# Side chains at the interface of a minibinder and an archaeal arsenate reductase

The starting design is an 81-residue helical minibinder that rests its second and third helices and an acidic tail against the target, an archaeal arsenate reductase (glutaredoxin).

Target sequence: MKYYHNPRCSKSRQGLEFIPSNCKIILYLKEDVSADDYASILQRYDGNVLDLLRNQELPAKGVNFNSYRIDELAEFLTQNPIVLQRPILDDGESIIIGRPVENISTHLNI

Starting binder: DLLEIVEKKLKRIREAYKKAKDEDLKEEVFIEFIRLRQKVLEILKEEEDEEIKEKVKEVLQKYRDIFWEEDDKVFGKDDDD

In silico complex, binder last:
Amino acid sequence: MKYYHNPRCSKSRQGLEFIPSNCKIILYLKEDVSADDYASILQRYDGNVLDLLRNQELPAKGVNFNSYRIDELAEFLTQNPIVLQRPILDDGESIIIGRPVENISTHLNI
Amino acid sequence: DLLEIVEKKLKRIREAYKKAKDEDLKEEVFIEFIRLRQKVLEILKEEEDEEIKEKVKEVLQKYRDIFWEEDDKVFGKDDDD
């Protein structure tokens, strides 16, 4: 189980209270998240892949992400991790965006 | 004895938070608090003495309120809601 965390995001801080003690907290802006890990997130997310992207960030401006393959998006995220939506819970099967943060607590049955 | 151990660990973590000179170190210490809190709550599921459970939860809540207030001052709200 992995929790992708940004300390400057209030929803990301709020979600910390729901995760179990064995959950790996990943500071994805400071740690090197692999292209394979990003690709796994993008592939397993049950929804529009664009939900996982923050279009307001400078590296994302003017980019047509609809034309990207998943491997291209994963590589883009290795170069521009600020574009990743947060927080993200990866329980090993499902990808949950904590927006609203209750998506995490509902998924964990809290 | 569990209460004494937990309270000592929480005091040490809070002192480390105050002494941390930069935001990165403060966040590392804040995460240490989060991990300790979750571990203690899991231990309490197995604790049979309800008075001990209540006292430990009270101390955890006290420090939770302190840490969240202090962490919000350091990091603020720069998130797009």

Helix 2 of the binder runs from the target's Arg8 and Lys30, across a nonpolar patch formed by Leu16, Ile25 and Leu27, to the loop around Ser21. Helix 3 covers the target's Arg13, Gln14 and Glu17, and the tail reaches its Arg54, Arg86 and Arg99.

All structures and all effects of sequence changes here are computed predictions, not measurements. Each candidate carries one or more swaps in the binder and is compared with the parent sequence, the best design up to that point.

## The tail and the face of helix 2

The first candidate, Asp80Asn, ranks about level with the parent sequence. In the tail, Asp80 forms salt bridges with the target's Arg54 and Arg86 and a backbone hydrogen bond to Arg99, whereas the neutral asparagine holds no lasting contact. Those links apparently contribute little, as can happen with exposed charges on a flexible end.

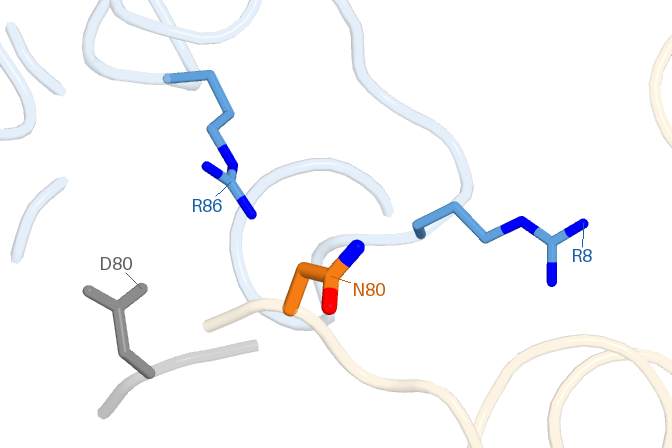
Asp80Asn near the target's Arg8 and Arg86, with the old binder laid onto the new pose, the old side chain gray, the new one orange and target residues blue. Each close-up shows one of several predicted models, with close polar atoms joined by dashes; some don't hold up in repeat predictions, and the text doesn't count them.

With Ile34Leu, Glu42Asn and Asp79Glu together, the modelled interaction gets weaker. In the parent sequence, Ile34 lies against the target's Leu16, Glu42 hydrogen-bonds to Ser21, and Asp79 pairs with Arg86. The candidate has no reliable placement on the target, so its new contacts are unknown, and none of the three swaps can be singled out.

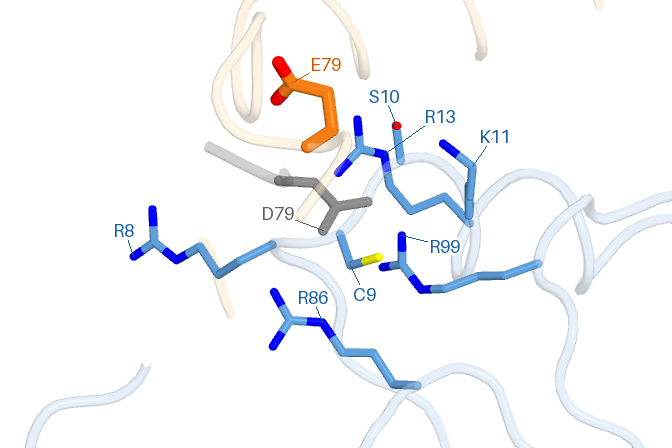
Asp79Glu with the target's Arg8, Ser10, Arg13 and Arg86.

Asp80Pro leaves predicted binding essentially unchanged. Proline keeps none of the aspartate's contacts, and the salt bridge from binder Arg37 to target Glu17 also disappears. A second uncharged replacement at no evident cost suggests that the charge at position 80 is dispensable.

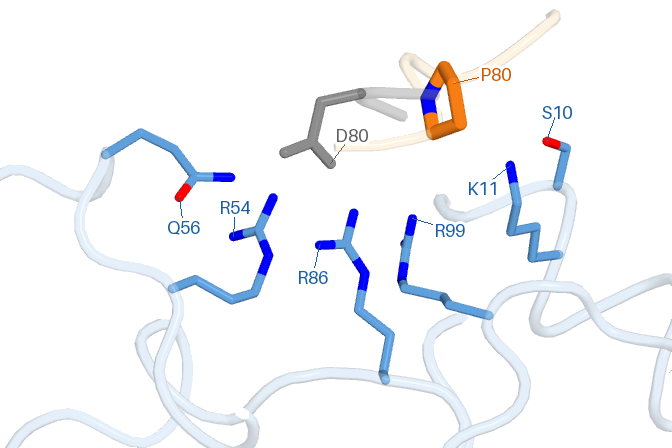
Asp80Pro with the target's Arg54, Arg86 and Arg99.

Glu23Arg is predicted to diminish binding. Glu23, early in helix 2, forms a salt bridge with the target's Arg8. The arginine version cannot be positioned with confidence, but reversing the charge would remove that attraction and could add repulsion near a basic part of the target.

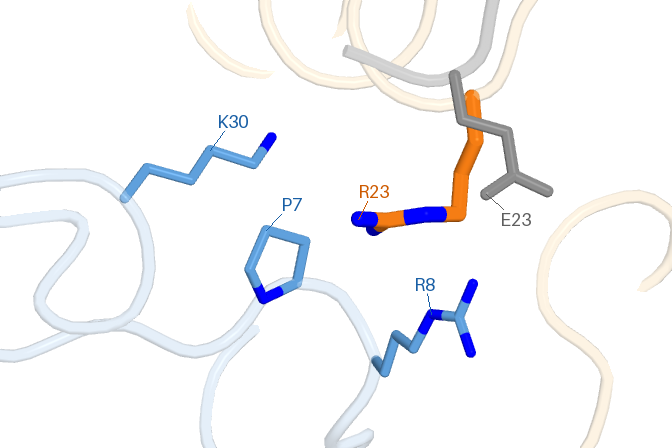
Glu23Arg with the target's Pro7, Arg8 and Lys30.

The next candidate combines Glu23Trp, Glu42Lys and Asp81Thr, and it is inferior by the score. The swaps remove the acid that pairs with the target's Arg8, the acid that hydrogen-bonds to Ser21, and a terminal aspartate that only grazes Lys11. No dependable pose emerges. The result fits a need for negative charge at position 23, though the other swaps may contribute.

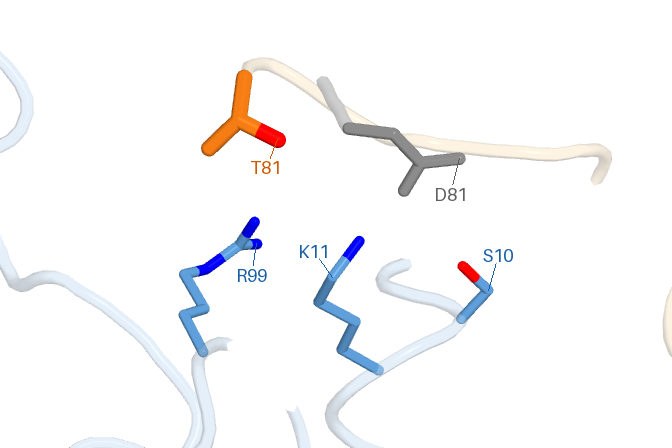
Asp81Thr with the target's Ser10, Lys11 and Arg99.

Glu27Trp ranks worse than the parent sequence. Glu27 rests against the target's Pro7, and aromatic rings often stack well on proline, yet this candidate's placement is uncertain. The indole may be too bulky here, or the negative charge may matter with the target's Arg8 next door.

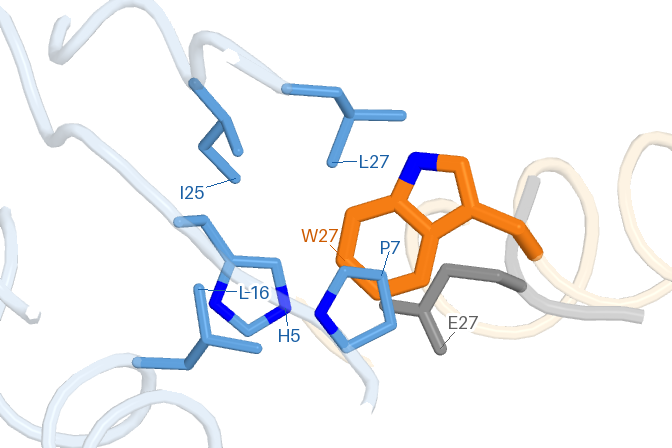
Glu27Trp with the target's His5, Pro7 and Leu27.

Together, Arg37Tyr, Asp80Ser and Asp81His are predicted to destabilize the complex. They give up the salt bridge from Arg37 in helix 2 to the target's Glu17, along with two tail charges, and leave the binding geometry unresolved. Since position 80 tolerates other uncharged residues, suspicion falls more on the other two swaps, but neither is tested alone.

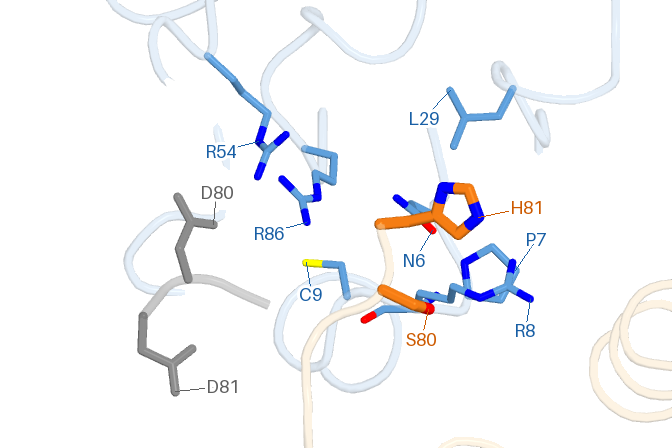
Asp81His and Asp80Ser near the target's Arg8, Arg54 and Arg86, with the variant laid onto the earlier design's pose.

## Helix 2 over the nonpolar patch

A candidate carrying Ile31Val, Lys39Glu and Glu42Ser ranks below the parent sequence. Ile31 nestles against the target's Ile25 and Leu27, Lys39 brushes Ser21, and Glu42 hydrogen-bonds to that serine's side chain and backbone. Valine offers less nonpolar surface and serine less reach than the residues they replace. Either could matter, but there is no trustworthy pose to decide between the swaps.

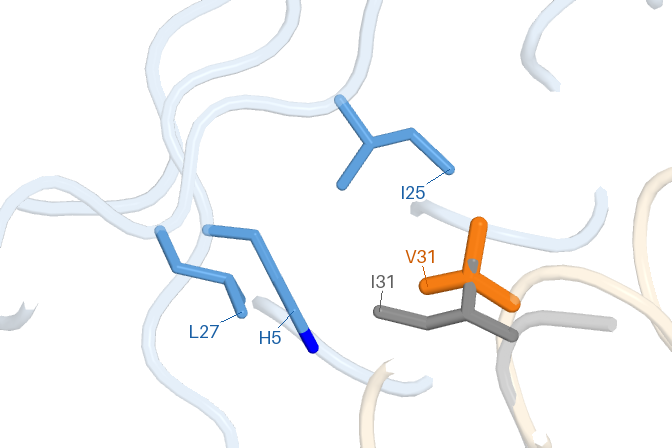
Ile31Val with the target's His5, Ile25 and Leu27.

For Ile31Met alone, the modelled interaction is weaker. Methionine is also nonpolar, but it is longer, unbranched and more flexible, and the candidate does not settle into a clear position. The patch at the target's Ile25 and Leu27 may therefore favor isoleucine's particular shape.

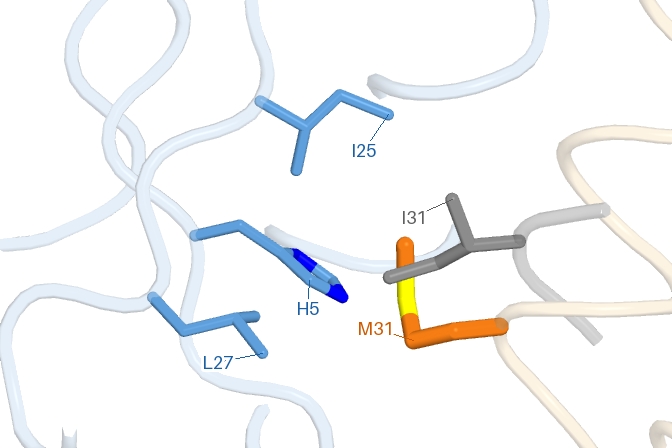
Ile31Met with the target's His5, Ile25 and Leu27.

Glu23Ser, Arg35Ala and Arg64Ala in combination are predicted to diminish binding. Glu23 and Arg64 form salt bridges with the target's Arg8 and Glu17, respectively. Arg35 donates hydrogen bonds to the backbone of Ser21 and Cys23 while leaning on Ile25. The short replacements are unlikely to reproduce these links, although the uncertain pose leaves each one's share unknown.

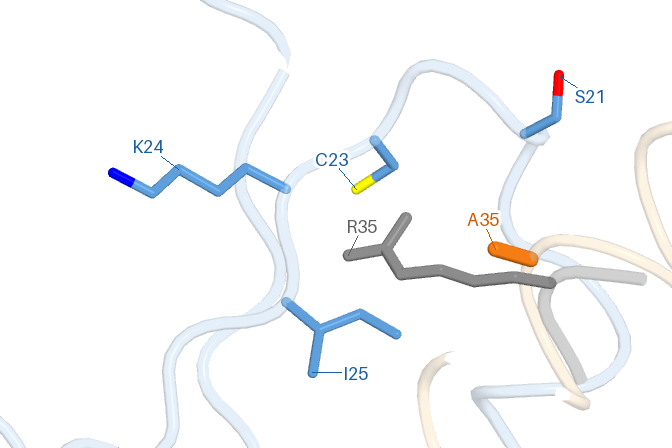
Arg35Ala with the target's Ser21, Cys23 and Ile25.

Asp24Asn, Ile31Ala and Lys39Arg give a candidate that is inferior by the score. Asparagine lacks the charge that pairs Asp24 with the target's Lys30, and alanine removes most of the side chain that meets Ile25 and Leu27. The swap at position 39, on the rim near Ser21, keeps its charge. With no reliable pose, the first two are plausible causes but remain unproven.

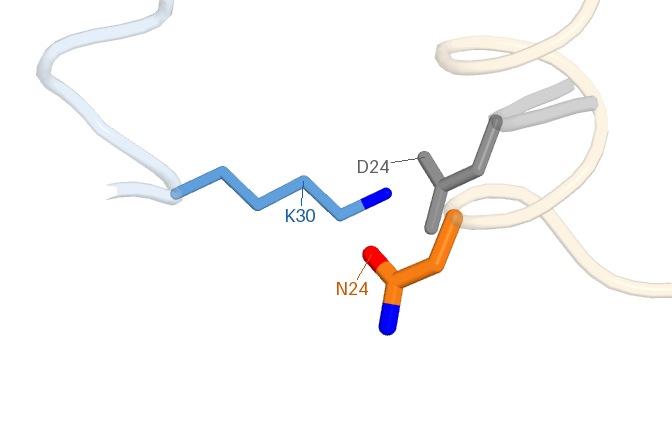
Asp24Asn with the target's Lys30.

Ile34Ala is predicted to boost binding by a large margin. Alanine still touches the target's Leu16, as isoleucine does, but the surrounding contacts shift. The binder's Phe30 gains packing against Arg13, Ile31 trades Ile25 for His5, and Gln38 comes to rest on Glu17. Meanwhile, binder Asp72 loses its salt bridge with Arg13, and Phe75 leaves Pro7.

The smaller side chain probably lets helix 2 seat more comfortably, and alanine also favors helical structure. The earlier leucine at this position keeps isoleucine's bulk, which fits this reading, although it comes with other swaps. The Ile34Ala candidate becomes the parent sequence.

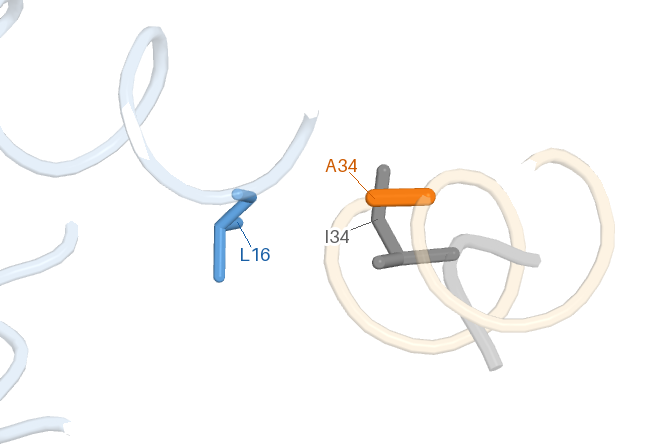
Ile34Ala with the target's Leu16.

## The tail, helix 3 and the Ser21 loop

On this background, Asp81Arg makes no appreciable difference to the ranking. In the parent sequence, Asp81 now packs and forms a salt bridge with the target's Arg54 and hydrogen-bonds to Gln56. Arginine instead makes a backbone hydrogen bond to Asn6. The tail seems able to absorb even a charge reversal by finding another partner, and the swap is not kept.

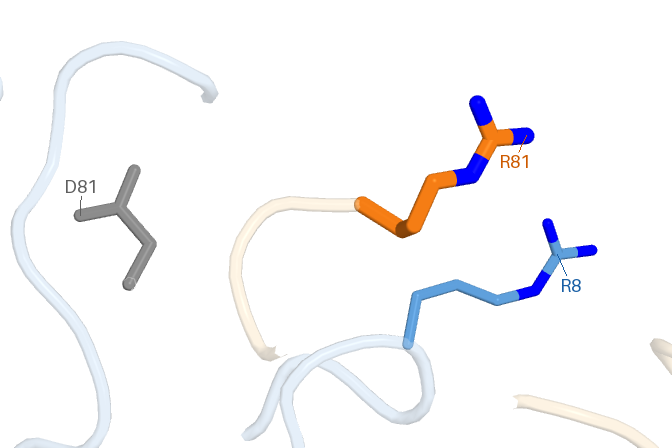
Asp81Arg near the target's Arg8, with the old binder laid onto the new pose.

With Trp68Arg, the modelled interaction gets much weaker. Trp68, on helix 3, spreads its ring over the target's Arg13 and Gln14 and hydrogen-bonds to Glu17. Arginine forms a salt bridge with Glu17 but loses the packing, and binder Arg37 loses its own bridge to that glutamate. The new charge seems merely to compete for an occupied partner while giving up a broad contact surface.

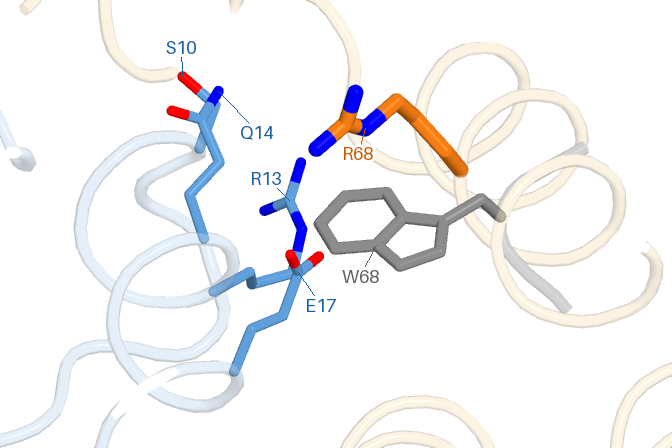
Trp68Arg with the target's Arg13, Gln14 and Glu17.

Arg35Pro ranks far worse than the parent sequence, and its placement is unclear. Proline cannot supply arginine's hydrogen bonds to the backbone of the target's Ser21 and Cys23, and it is unlikely to reach Ile25. It also tends to kink a helix, so the result may reflect damage to helix 2 as well as lost contacts.

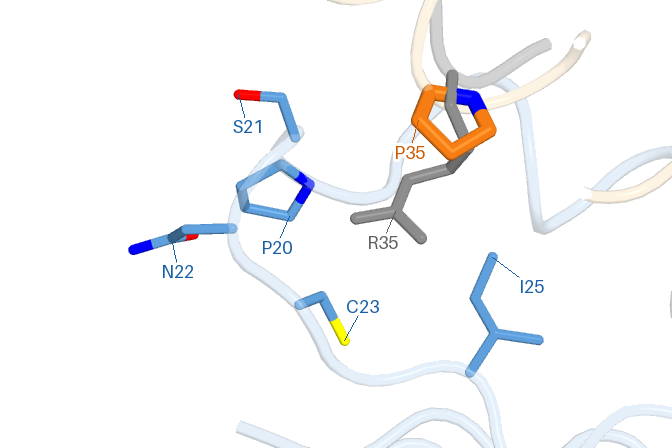
Arg35Pro with the target's Ser21, Cys23 and Ile25.

Lys39Arg, Asp78Asn and Asp80Asn together are predicted to stabilize the complex. Arg39 only skims the target's Ser21, as the lysine does, while the tail rearranges. Asn78 gives up the backbone hydrogen bond that Asp78 makes to Ser10. Position 80, which has no persistent contact in the parent sequence, now forms backbone hydrogen bonds with the target's Arg8 and Arg86.

Nearby, binder Asp79 gains a hydrogen bond to Ser10 and a salt bridge with Arg13, Asp81 pairs with Lys11, and Gly76 loses its hydrogen bond to Arg13. A less crowded run of acids may help the remaining ones find partners. No swap can take the credit, since Asp80Asn alone is neutral in the starting design and the other two are never isolated. All three are carried forward.

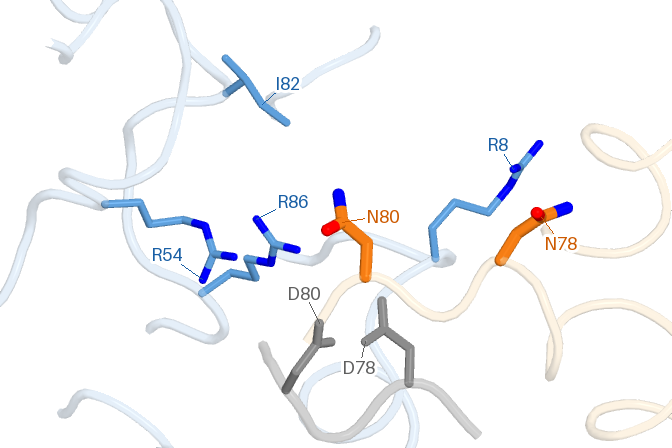
Asp80Asn and Asp78Asn near the target's Arg8, Arg54 and Arg86, with the old binder laid onto the new pose.

## What this target wants from a binder

The best design overall carries Ile34Ala, Lys39Arg, Asp78Asn and Asp80Asn. It ranks far better than the start, and its interface is predicted with confidence.

Final binder: DLLEIVEKKLKRIREAYKKAKDEDLKEEVFIEFARLRQRVLEILKEEEDEEIKEKVKEVLQKYRDIFWEEDDKVFGKNDND

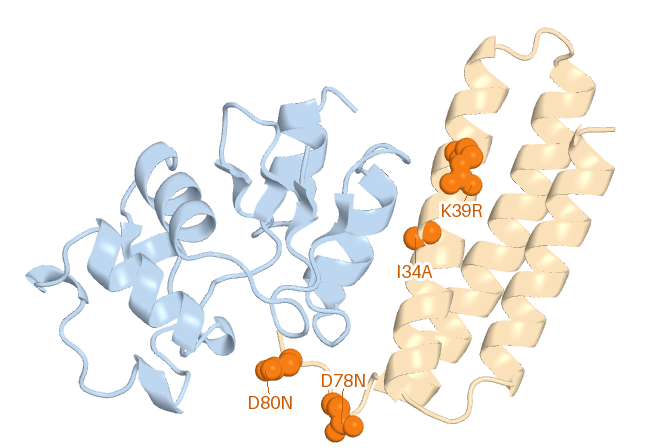
The whole final complex, with the target pale blue, the binder pale orange and the side chains that differ from the start as orange spheres.

The predictions favor a small side chain at binder position 34, opposite the target's Leu16, flanked by the nonpolar Phe30 and Ile31. On helix 3 they favor the broad ring of Trp68 over the target's Arg13 and Gln14. At the start of helix 2 they favor acids: Glu23, Asp24 and Glu27 face the target's Arg8 and Lys30, with single swaps supporting positions 23 and 27.

Long polar side chains complete the modelled interface. The binder's Arg35, Gln38 and Glu42 hydrogen-bond to the target's backbone around Ser21, Arg37 and Arg64 pair with its Glu17, and Asp71 pairs with its Arg13. Most of these are not tested individually. The tail is more forgiving at positions 80 and 81, and the top-ranked version alternates asparagine and aspartate from 78 to 81.

The predictions argue against bulk at binder position 34, positive charge at 23, tryptophan at 27, methionine at 31, proline at 35, and trading the aromatic packing at 68 for another salt bridge.